This site asks a binder to handle charge and grease side by side. On the target, a nucleotidyltransferase domain-containing protein from TACK group archaea, a largely helical surface of acidic and basic side chains adjoins exposed leucines and valines. A binder must cover the nonpolar groups without leaving buried charges unpaired.

Target sequence: MDEATLVDLIKGTLEDWRKFFEDPLKYARLIKQVVCGFDPEARVILFGSAAKGLLKPSSDIDVLVVTSLAEDLHSRVKLRIKVKEALGHVTPIELHVVTPREFQEWYSRFLDVYVEV

Starting nanobody: QVQLVQSGGGLVQAGGSLRLSCAASVRISSINLIGWYRQAPGKQRELVADITISGSINYADSGKGRFTISRDNAKNTVYLQMNRLKPEDTAVYYCHAVWLSGGPQHAWGQGTQVTVSS

Predicted complex (target, then binder):
């Protein structure tokens, strides 16, 4: 693969990911739609660099899903698969799936800045 | 600070229509999420509709198919068109905006009463 071809592939990948960095809340909303199909009480929270307005090309877009379905390993895996089907294979989205208890005990004390969708 | 100024509410008979407006003191094209909530007496404030910076629209089930959100960047205004209104749509409607730059900031409009009579 020559240098021109590699540059074109890199540009294509960066262009594919641009939509996520331009509007992370759109994709947090999409994740909410997907997860609420399995758990209507699910909560979806954008946090980290995206919520702070500090996204860089190397940044992950952190999305937290709070659901009682996370207590069961099979349900947790199924949820991740369904979200990937909606978002695409490879995205800058870092999905964190936790139970309401885990959220109360850990994340609520360590989240500094976030937006719940 | 960002101000959201609402207009367009009022009294209407069931089956009628109203158009709510929300004008922003900053460019509406720079707002990450803007839309409408409503609060009926004795109830919690609930989402009605919103639109993201890239134009992605979300509707709550209660108004889906009857309500349309839109924005006009030239007028710096977001609209909620409400058709086929029902008495259960009676509430105070609030415009709400979110910015992510510099950490999330929120602004709320002053509220607009919508009353639907049977």
């Amino acid at each position: 693969m020559d240098e021109a071809t590699l540059v074109d592939l890199i540009k294509g990948t960066l262009e594919d990911w641009r939509k996520f960095f331009e509007d992370p809340l759109k994709y947090a909303r999409l994740i909410k739609q997907v997860v609420c199909g399995f758990d209507p009480e699910a909560r979806v929270i954008l946090f980290g660099s995206a919520a702070k307005g500090l996204l860089k090309p190397s940044s992950d877009i952190d999305v937290l899903v709070v659901t009682s379905l996370a207590e069961d390993l099979h349900s947790r895996v199924k949820l991740r698969i369904k979200v990937k089907e909606a978002l695409g294979h490879v995205t800058p989205i870092e999905l964190h799936v936790v139970t309401p208890r885990e959220f109360q005990e850990w994340y609520s004390r360590f989240l500094d800045v976030y937006v719940e969708v | 600070q960002v101000q959201l100024v609402q207009s367009g509410g009022g009294l209407v008979q069931a089956g009628g229509s109203l158009r709510l407006s929300c004008a922003a003191s900053v460019r509406i094209s720079s707002i990450n999420l803007i839309g409408w909530y409503r609060q009926a007496p004795g109830k919690q404030r609930e989402l009605v509709a919103d639109i993201t910076i890239s134009g992605s629209i979300n509707y709550a089930d209660s108004g889906k198919g009857r309500f349309t959100i839109s924005r006009d960047n030239a007028k710096n205004t977001v609209y909620l068109q409400m058709n086929r209104l029902k008495p259960e749509d009676t509430a105070v409607y609030y415009c709400h905006a979110v910015w992510l730059s510099g950490g999330p900031q929120h602004a709320w409009g002053q509220g607009t009463q919508v009353t639907v009579s049977s």

All structures and binding effects here are computed estimates that experiments would have to confirm. Numbering runs sequentially along each chain, not by an antibody scheme, and every substitution is in the binder.

In the starting model, the binder's CDR2 faces target Asp23, Lys26 and Arg29, while CDR3 meets target Leu25, Lys52, Gly53, Val113 and Val115.

## Design 1: Ser56Gln

All told, the Ser56Gln variant is predicted to bind more weakly than the starting nanobody. Ser56 in CDR2 rests against target Lys26. Glutamine may be too long for that spot, but the variant has no reliable pose to confirm it.

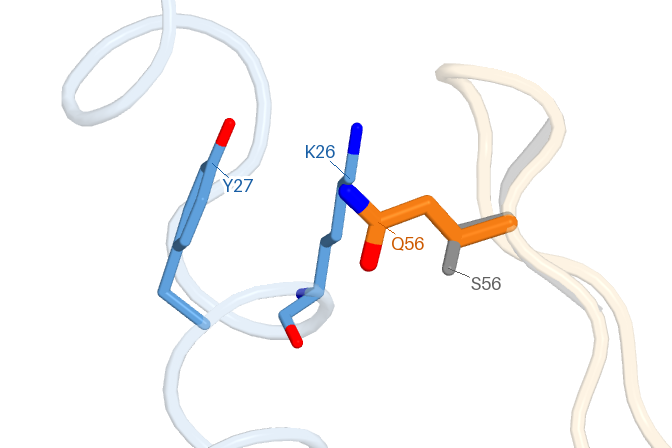
Ser56Gln overlaid on the earlier pose near target Lys26 and Tyr27, with the old side chain gray, the new one orange and target residues blue. The close-ups each come from a single predicted structure, whose polar contacts are dashed; the discussion ignores those that don't recur across predictions.

## Design 2: Leu33Glu/Pro104Val

Here Leu33Glu/Pro104Val is examined, and predicted binding is diminished. Leu33 in CDR1 grazes target Leu25 and Arg29, while Pro104 in CDR3 lies against target Val113 and Val115. No dependable complex emerges, and the two effects cannot be separated.

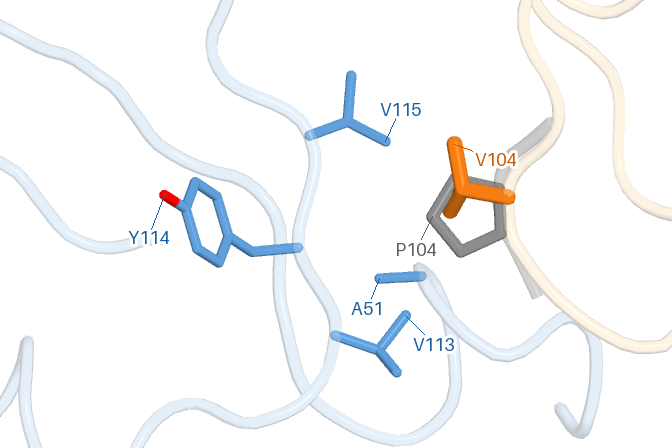
Pro104Val overlaid on the earlier pose, with target Ala51, Val113 and Val115.

## Design 3: Ile53Arg/Pro104Trp

My read on Ile53Arg/Pro104Trp is a loss in predicted affinity. Ile53 in CDR2 leans on target Asp23, and Pro104 on the two target valines. Both replacements are much larger, so crowding is plausible, though the variant cannot be placed with confidence.

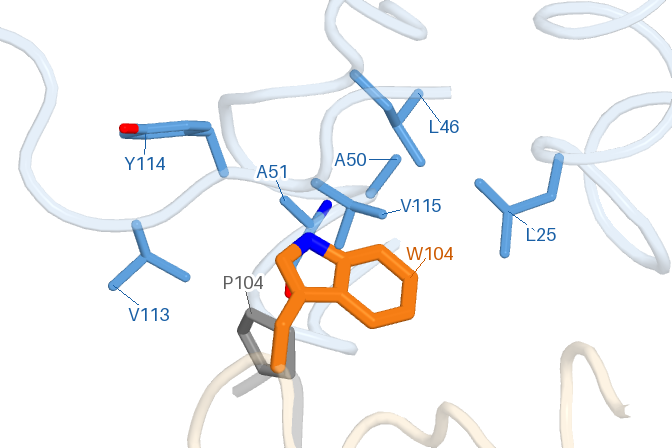
Pro104Trp overlaid on the earlier pose among target Leu25, Leu46, Ala51 and Val115.

## Design 4: Ser54Arg/Ser56Arg

The Ser54Arg/Ser56Arg variant binds more weakly in the model. Ser54 in CDR2 hydrogen-bonds to target Asp23 through both backbone and side chain. The arginines remove two small hydroxyl side chains and add positive charge near target Lys26; either could explain the uncertain pose.

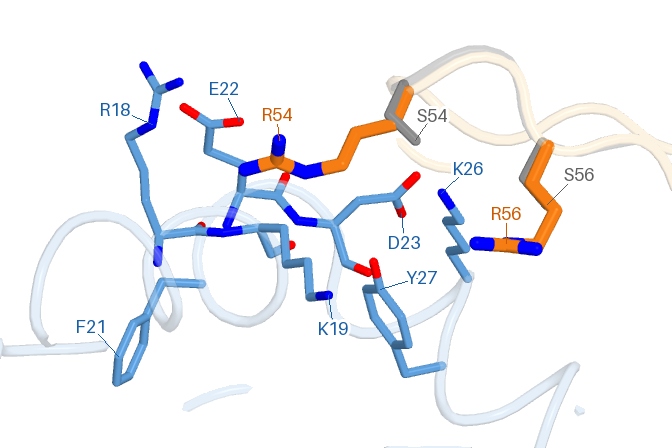
Ser54Arg/Ser56Arg overlaid on the earlier pose near target Glu22, Asp23 and Lys26.

## Design 5: Asp50Glu

With Asp50Glu, computed binding is diminished. Asp50 in CDR2 forms a salt bridge with target Arg29. Glutamate keeps the charge yet yields no convincing pose, which suggests that the carboxylate's reach matters too.

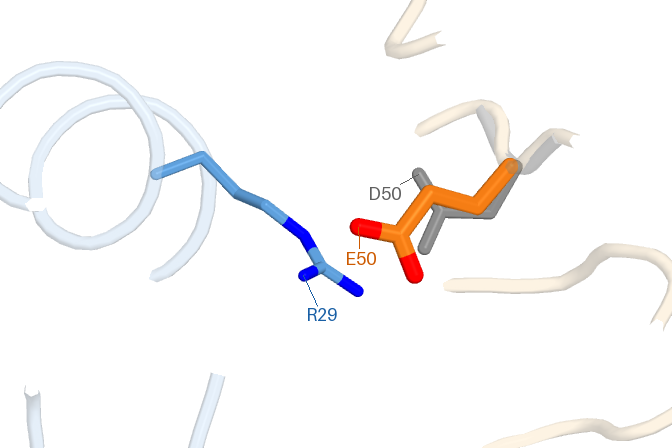
Asp50Glu overlaid on the earlier pose beside target Arg29.

## Design 6: Ile53Leu/Gly102Asn

Ile53Leu/Gly102Asn reads as a loss in expected affinity. Leucine shifts the branching of a side chain that rests on target Asp23, and asparagine restricts a CDR3 glycine that only brushes target Lys52. Without a settled pose, neither can be singled out.

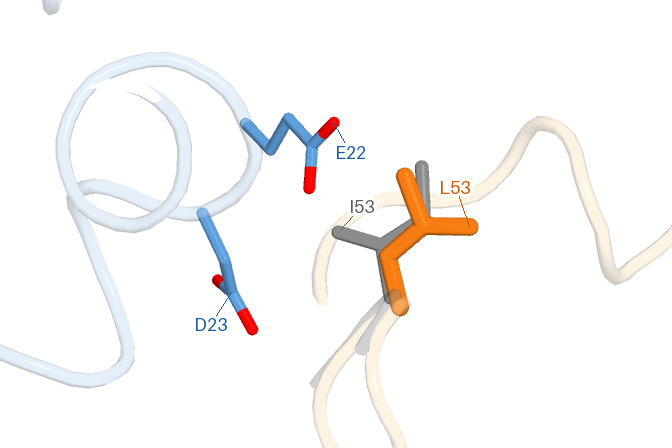
Ile53Leu overlaid on the earlier pose beside target Glu22 and Asp23.

## Design 7: Asn32Leu/Asn58Gly

Overall, the Asn32Leu/Asn58Gly variant is predicted to bind more weakly. Asn32 in CDR1 skims target Asp23 and Leu25, and Asn58 in CDR2 skims target Arg29 and Gln33. The variant is not reliably placed, and such light contacts do not explain why.

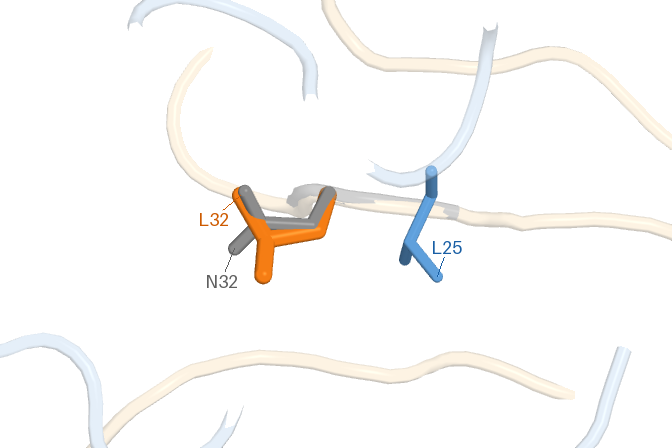
Asn32Leu overlaid on the earlier pose near target Leu25.

## Design 8: Leu33Tyr

Here Leu33Tyr is examined, and modelled binding is reduced. Leu33 makes only glancing contact with target Leu25 and Arg29. Tyrosine gives no trustworthy complex, perhaps because that space suits a moderate aliphatic side chain better than a bulky, polar-tipped ring.

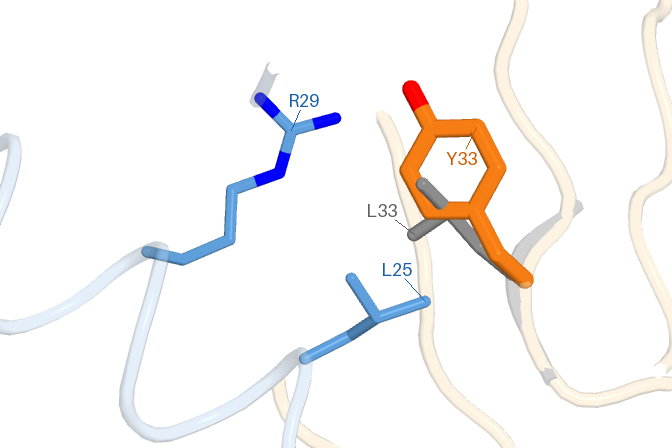
Leu33Tyr overlaid on the earlier pose with target Leu25 and Arg29.

## Design 9: Ile53Arg

My read on Ile53Arg alone is a drop in predicted affinity. Arginine could in principle pair with target Asp23, but no credible pose results. Isoleucine's compact fit against that residue may be worth more than an opposite charge.

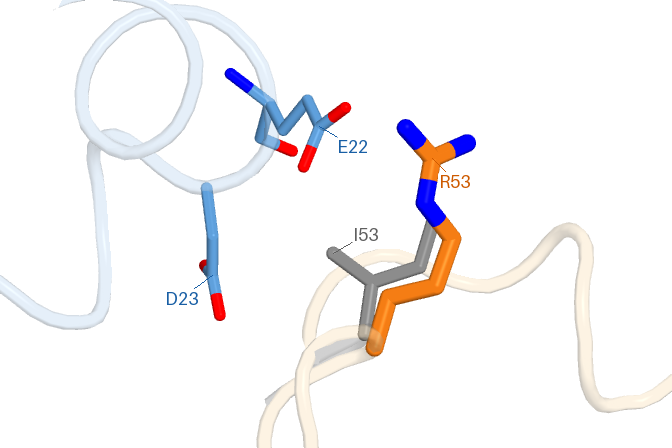
Ile53Arg overlaid on the earlier pose beside target Glu22 and Asp23.

## Design 10: Leu100Phe

All told, the Leu100Phe variant is expected to bind more weakly. Leu100 in CDR3 packs against target Leu25 and shares a backbone hydrogen bond with target Gly53. Phenylalanine is still hydrophobic but leaves the pose unresolved, so shape probably matters here.

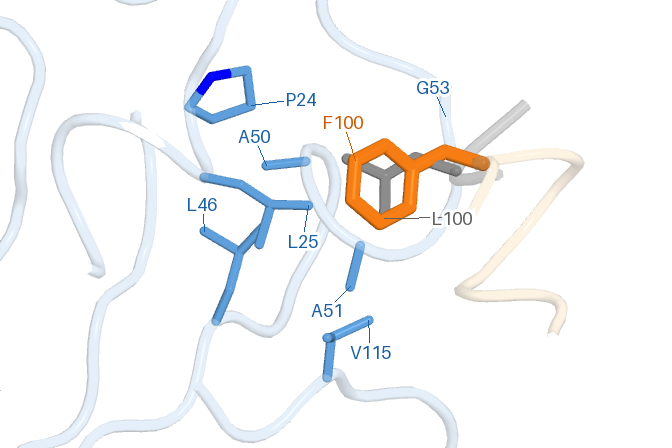
Leu100Phe overlaid on the earlier pose among target Leu25, Leu46, Gly53 and Val115.

## Design 11: Ile53Arg/Ser56Asp

With Ile53Arg/Ser56Asp, predicted binding is diminished. The new charges nominally complement target Asp23 and Lys26, which the original residues rest against, yet the pose is unreliable. Ile53Arg is already unfavorable alone, and the aspartate does not rescue it.

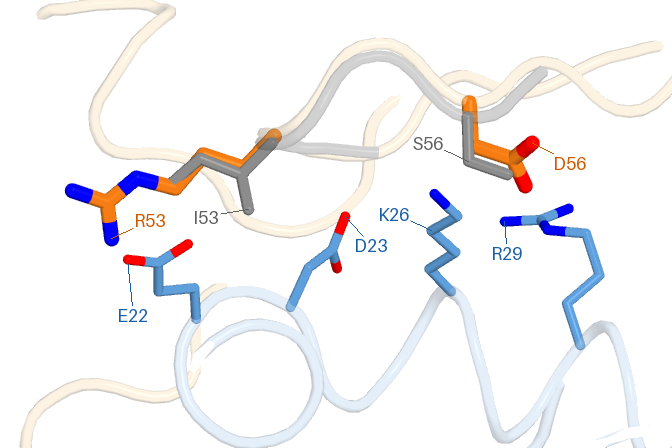
Ile53Arg/Ser56Asp with target Glu22, Asp23, Lys26 and Arg29.

## Design 12: Asp50Asn/Leu100Ile

Asp50Asn/Leu100Ile comes out as a loss in computed affinity. Asparagine cannot form the salt bridge to target Arg29, and isoleucine reshapes the side chain lying against target Leu25. Either could account for the lack of a well-defined complex.

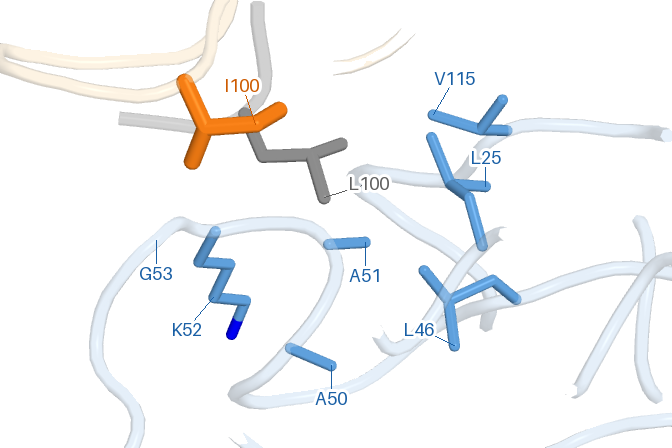
Leu100Ile overlaid on the earlier pose among target Leu25, Leu46, Gly53 and Val115.

## Design 13: Asn32Tyr/Gly102Glu

The Asn32Tyr/Gly102Glu variant is modelled as a weaker binder. Both original residues are peripheral, Asn32 near target Asp23 and Leu25 and Gly102 near target Lys52. No firm pose supports a new salt bridge to that lysine, and the old contacts leave the loss unexplained.

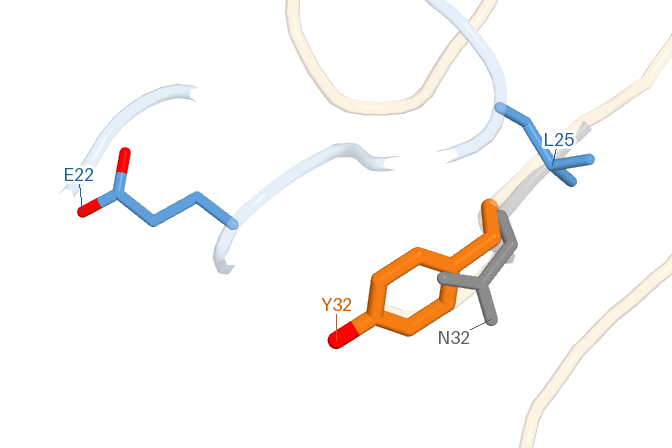
Asn32Tyr overlaid on the earlier pose near target Glu22 and Leu25.

## Design 14: Pro104Ala

Here Pro104Ala is examined, and predicted binding is greatly enhanced. In place of proline's packing on target Val113 and Val115, Ala104 makes a backbone-to-backbone hydrogen bond with target Ala51. Binder Leu100 also gains contact with target Leu46.

Proline lacks a backbone NH, so alanine plausibly frees a donor and lets CDR3 settle closer. Valine and tryptophan have that NH too, but they are bulkier and were only tried alongside other substitutions. This becomes the best design so far, and Pro104Ala is carried forward.

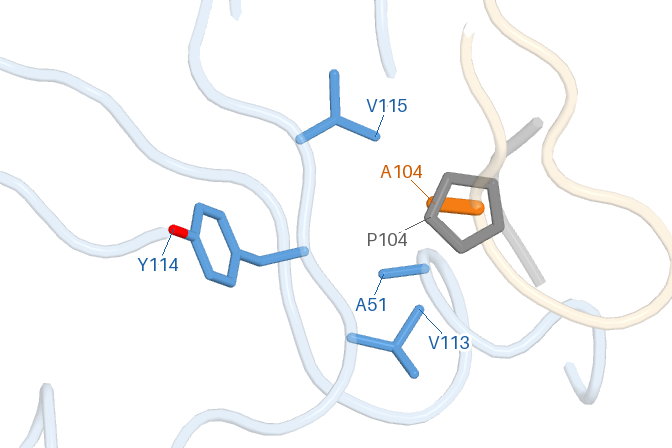
Pro104Ala with target Ala51, Val113, Tyr114 and Val115.

## Design 15: Asn58Leu/His106Ala

My read on Asn58Leu/His106Ala is a gain in predicted affinity over the best design so far. Where asparagine hardly reached, Leu58 packs against target Arg29, probably along its aliphatic stem. In CDR3, His106 just grazed target Tyr114, and Ala106 has no lasting contact.

Elsewhere, binder Ser56 gains backbone and side-chain hydrogen bonds to target Arg29, and binder Val98 packs against target Leu25. Neither substitution is tested alone, so the credit belongs to the pair, and both are kept.

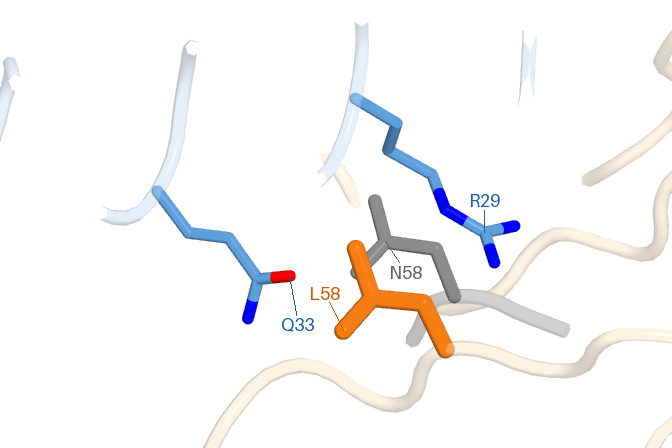
Asn58Leu with target Arg29 and Gln33.

## Design 16: Thr52Val/Leu58Thr

All told, the Thr52Val/Leu58Thr variant is predicted to bind far more weakly than the best design so far. Thr52 in CDR2 hydrogen-bonds to target Asp23 and packs against it and target Lys26; valine keeps the shape but lacks the hydroxyl. Threonine at 58 offers target Arg29 less nonpolar surface. No reliable pose remains to apportion the loss, and neither substitution is kept.

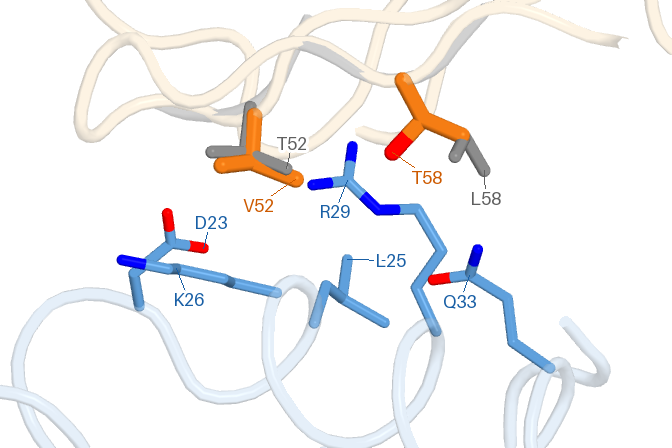
Thr52Val/Leu58Thr overlaid on the earlier pose with target Asp23, Lys26, Arg29 and Gln33.

## Design 17: Ile28Val/Val98Ile

With Ile28Val/Val98Ile, computed binding is enhanced. Position 28 in CDR1 has no consistent target contact before or after. Ile98 in CDR3 retains valine's packing on target Leu25 and Val115, and binder Leu33 now packs against target Leu25 too. The extra carbon may fill this hydrophobic patch better, although its effect is not isolated. The pair is carried forward in the new best design so far.

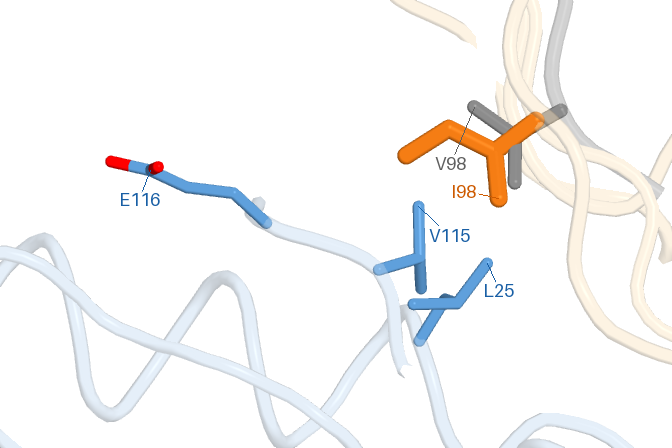
Val98Ile with target Leu25, Val115 and Glu116.

## Design 18: Ser54Phe

Ser54Phe reads as a large loss in predicted affinity. Phe54 lies against target Glu22 and Asp23, but both of serine's hydrogen bonds to Asp23 disappear. Binder Ile53 also loses its contact with that aspartate, while binder Asp50 gains packing on target Arg29. A ring seems a poor exchange for hydrogen bonds to a carboxylate, and Ser54 stays.

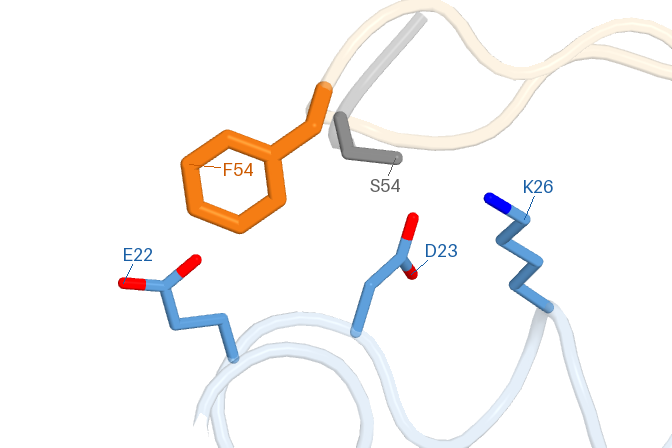
Ser54Phe with target Glu22, Asp23 and Lys26.

## Design 19: Thr52Trp/Gly103Gln

The Thr52Trp/Gly103Gln variant is expected to bind far more weakly, and is not kept. Tryptophan replaces the hydroxyl serving target Asp23 with a large ring. Glutamine adds a side chain where CDR3's Gly103 lightly touches target Ala51, Lys52, Gly53 and Val113. Either might crowd the interface, but there is no dependable pose to tell which.

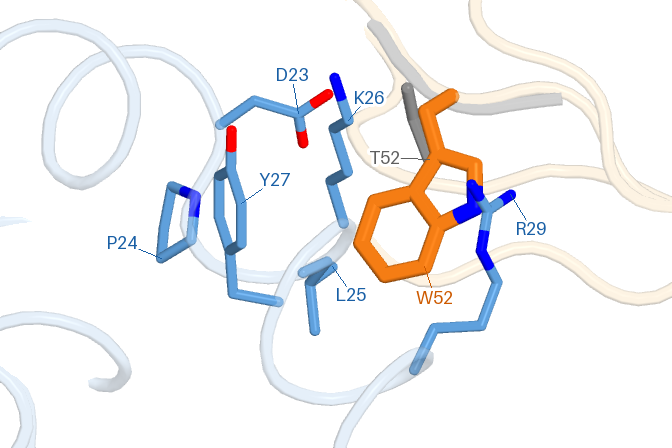
Thr52Trp overlaid on the earlier pose with target Asp23, Leu25, Lys26 and Arg29.

## What this target wants

The best design overall is design 17, carrying Ile28Val/Asn58Leu/Val98Ile/Pro104Ala/His106Ala. It has a confidently modelled interface and is predicted to bind far more strongly than the starting nanobody.

Final nanobody: QVQLVQSGGGLVQAGGSLRLSCAASVRVSSINLIGWYRQAPGKQRELVADITISGSILYADSGKGRFTISRDNAKNTVYLQMNRLKPEDTAVYYCHAIWLSGGAQAAWGQGTQVTVSS

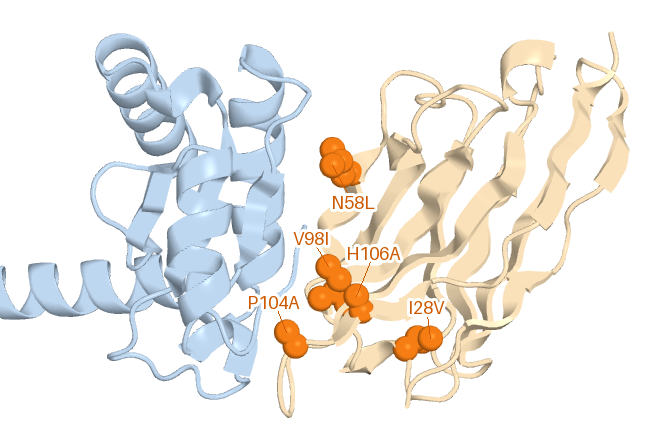
The final complex, with the target pale blue, the binder pale orange and side chains that differ from the start as orange spheres.

On the charged face, the predictions favor short polar side chains in CDR2. Binder Thr52 and Ser54 hydrogen-bond to target Asp23, with Ile53 packed alongside. Target Arg29 takes a salt bridge from binder Asp50 and hydrogen bonds from Ser56, while binder Leu58 covers it and target Gln33.

On the nonpolar patch, they favor aliphatic side chains. Binder Leu33, Ile98 and Leu100 surround target Leu25, with Ile98 also reaching target Val115 and Leu100 reaching target Leu46. Binder position 104 does best with alanine, which hydrogen-bonds through its backbone to target Ala51 and packs against it and target Val115.

The predictions argue against aromatic rings at binder positions 33, 54 and 100, longer side chains at 50 and 56, and arginine at 53. Evidence against replacing Asn32, Thr52, Gly102 or Gly103 is less direct, since it comes only from paired substitutions. Throughout, modest changes that preserve the polar contacts to target Asp23 and Arg29 hold more predicted promise than added bulk or charge.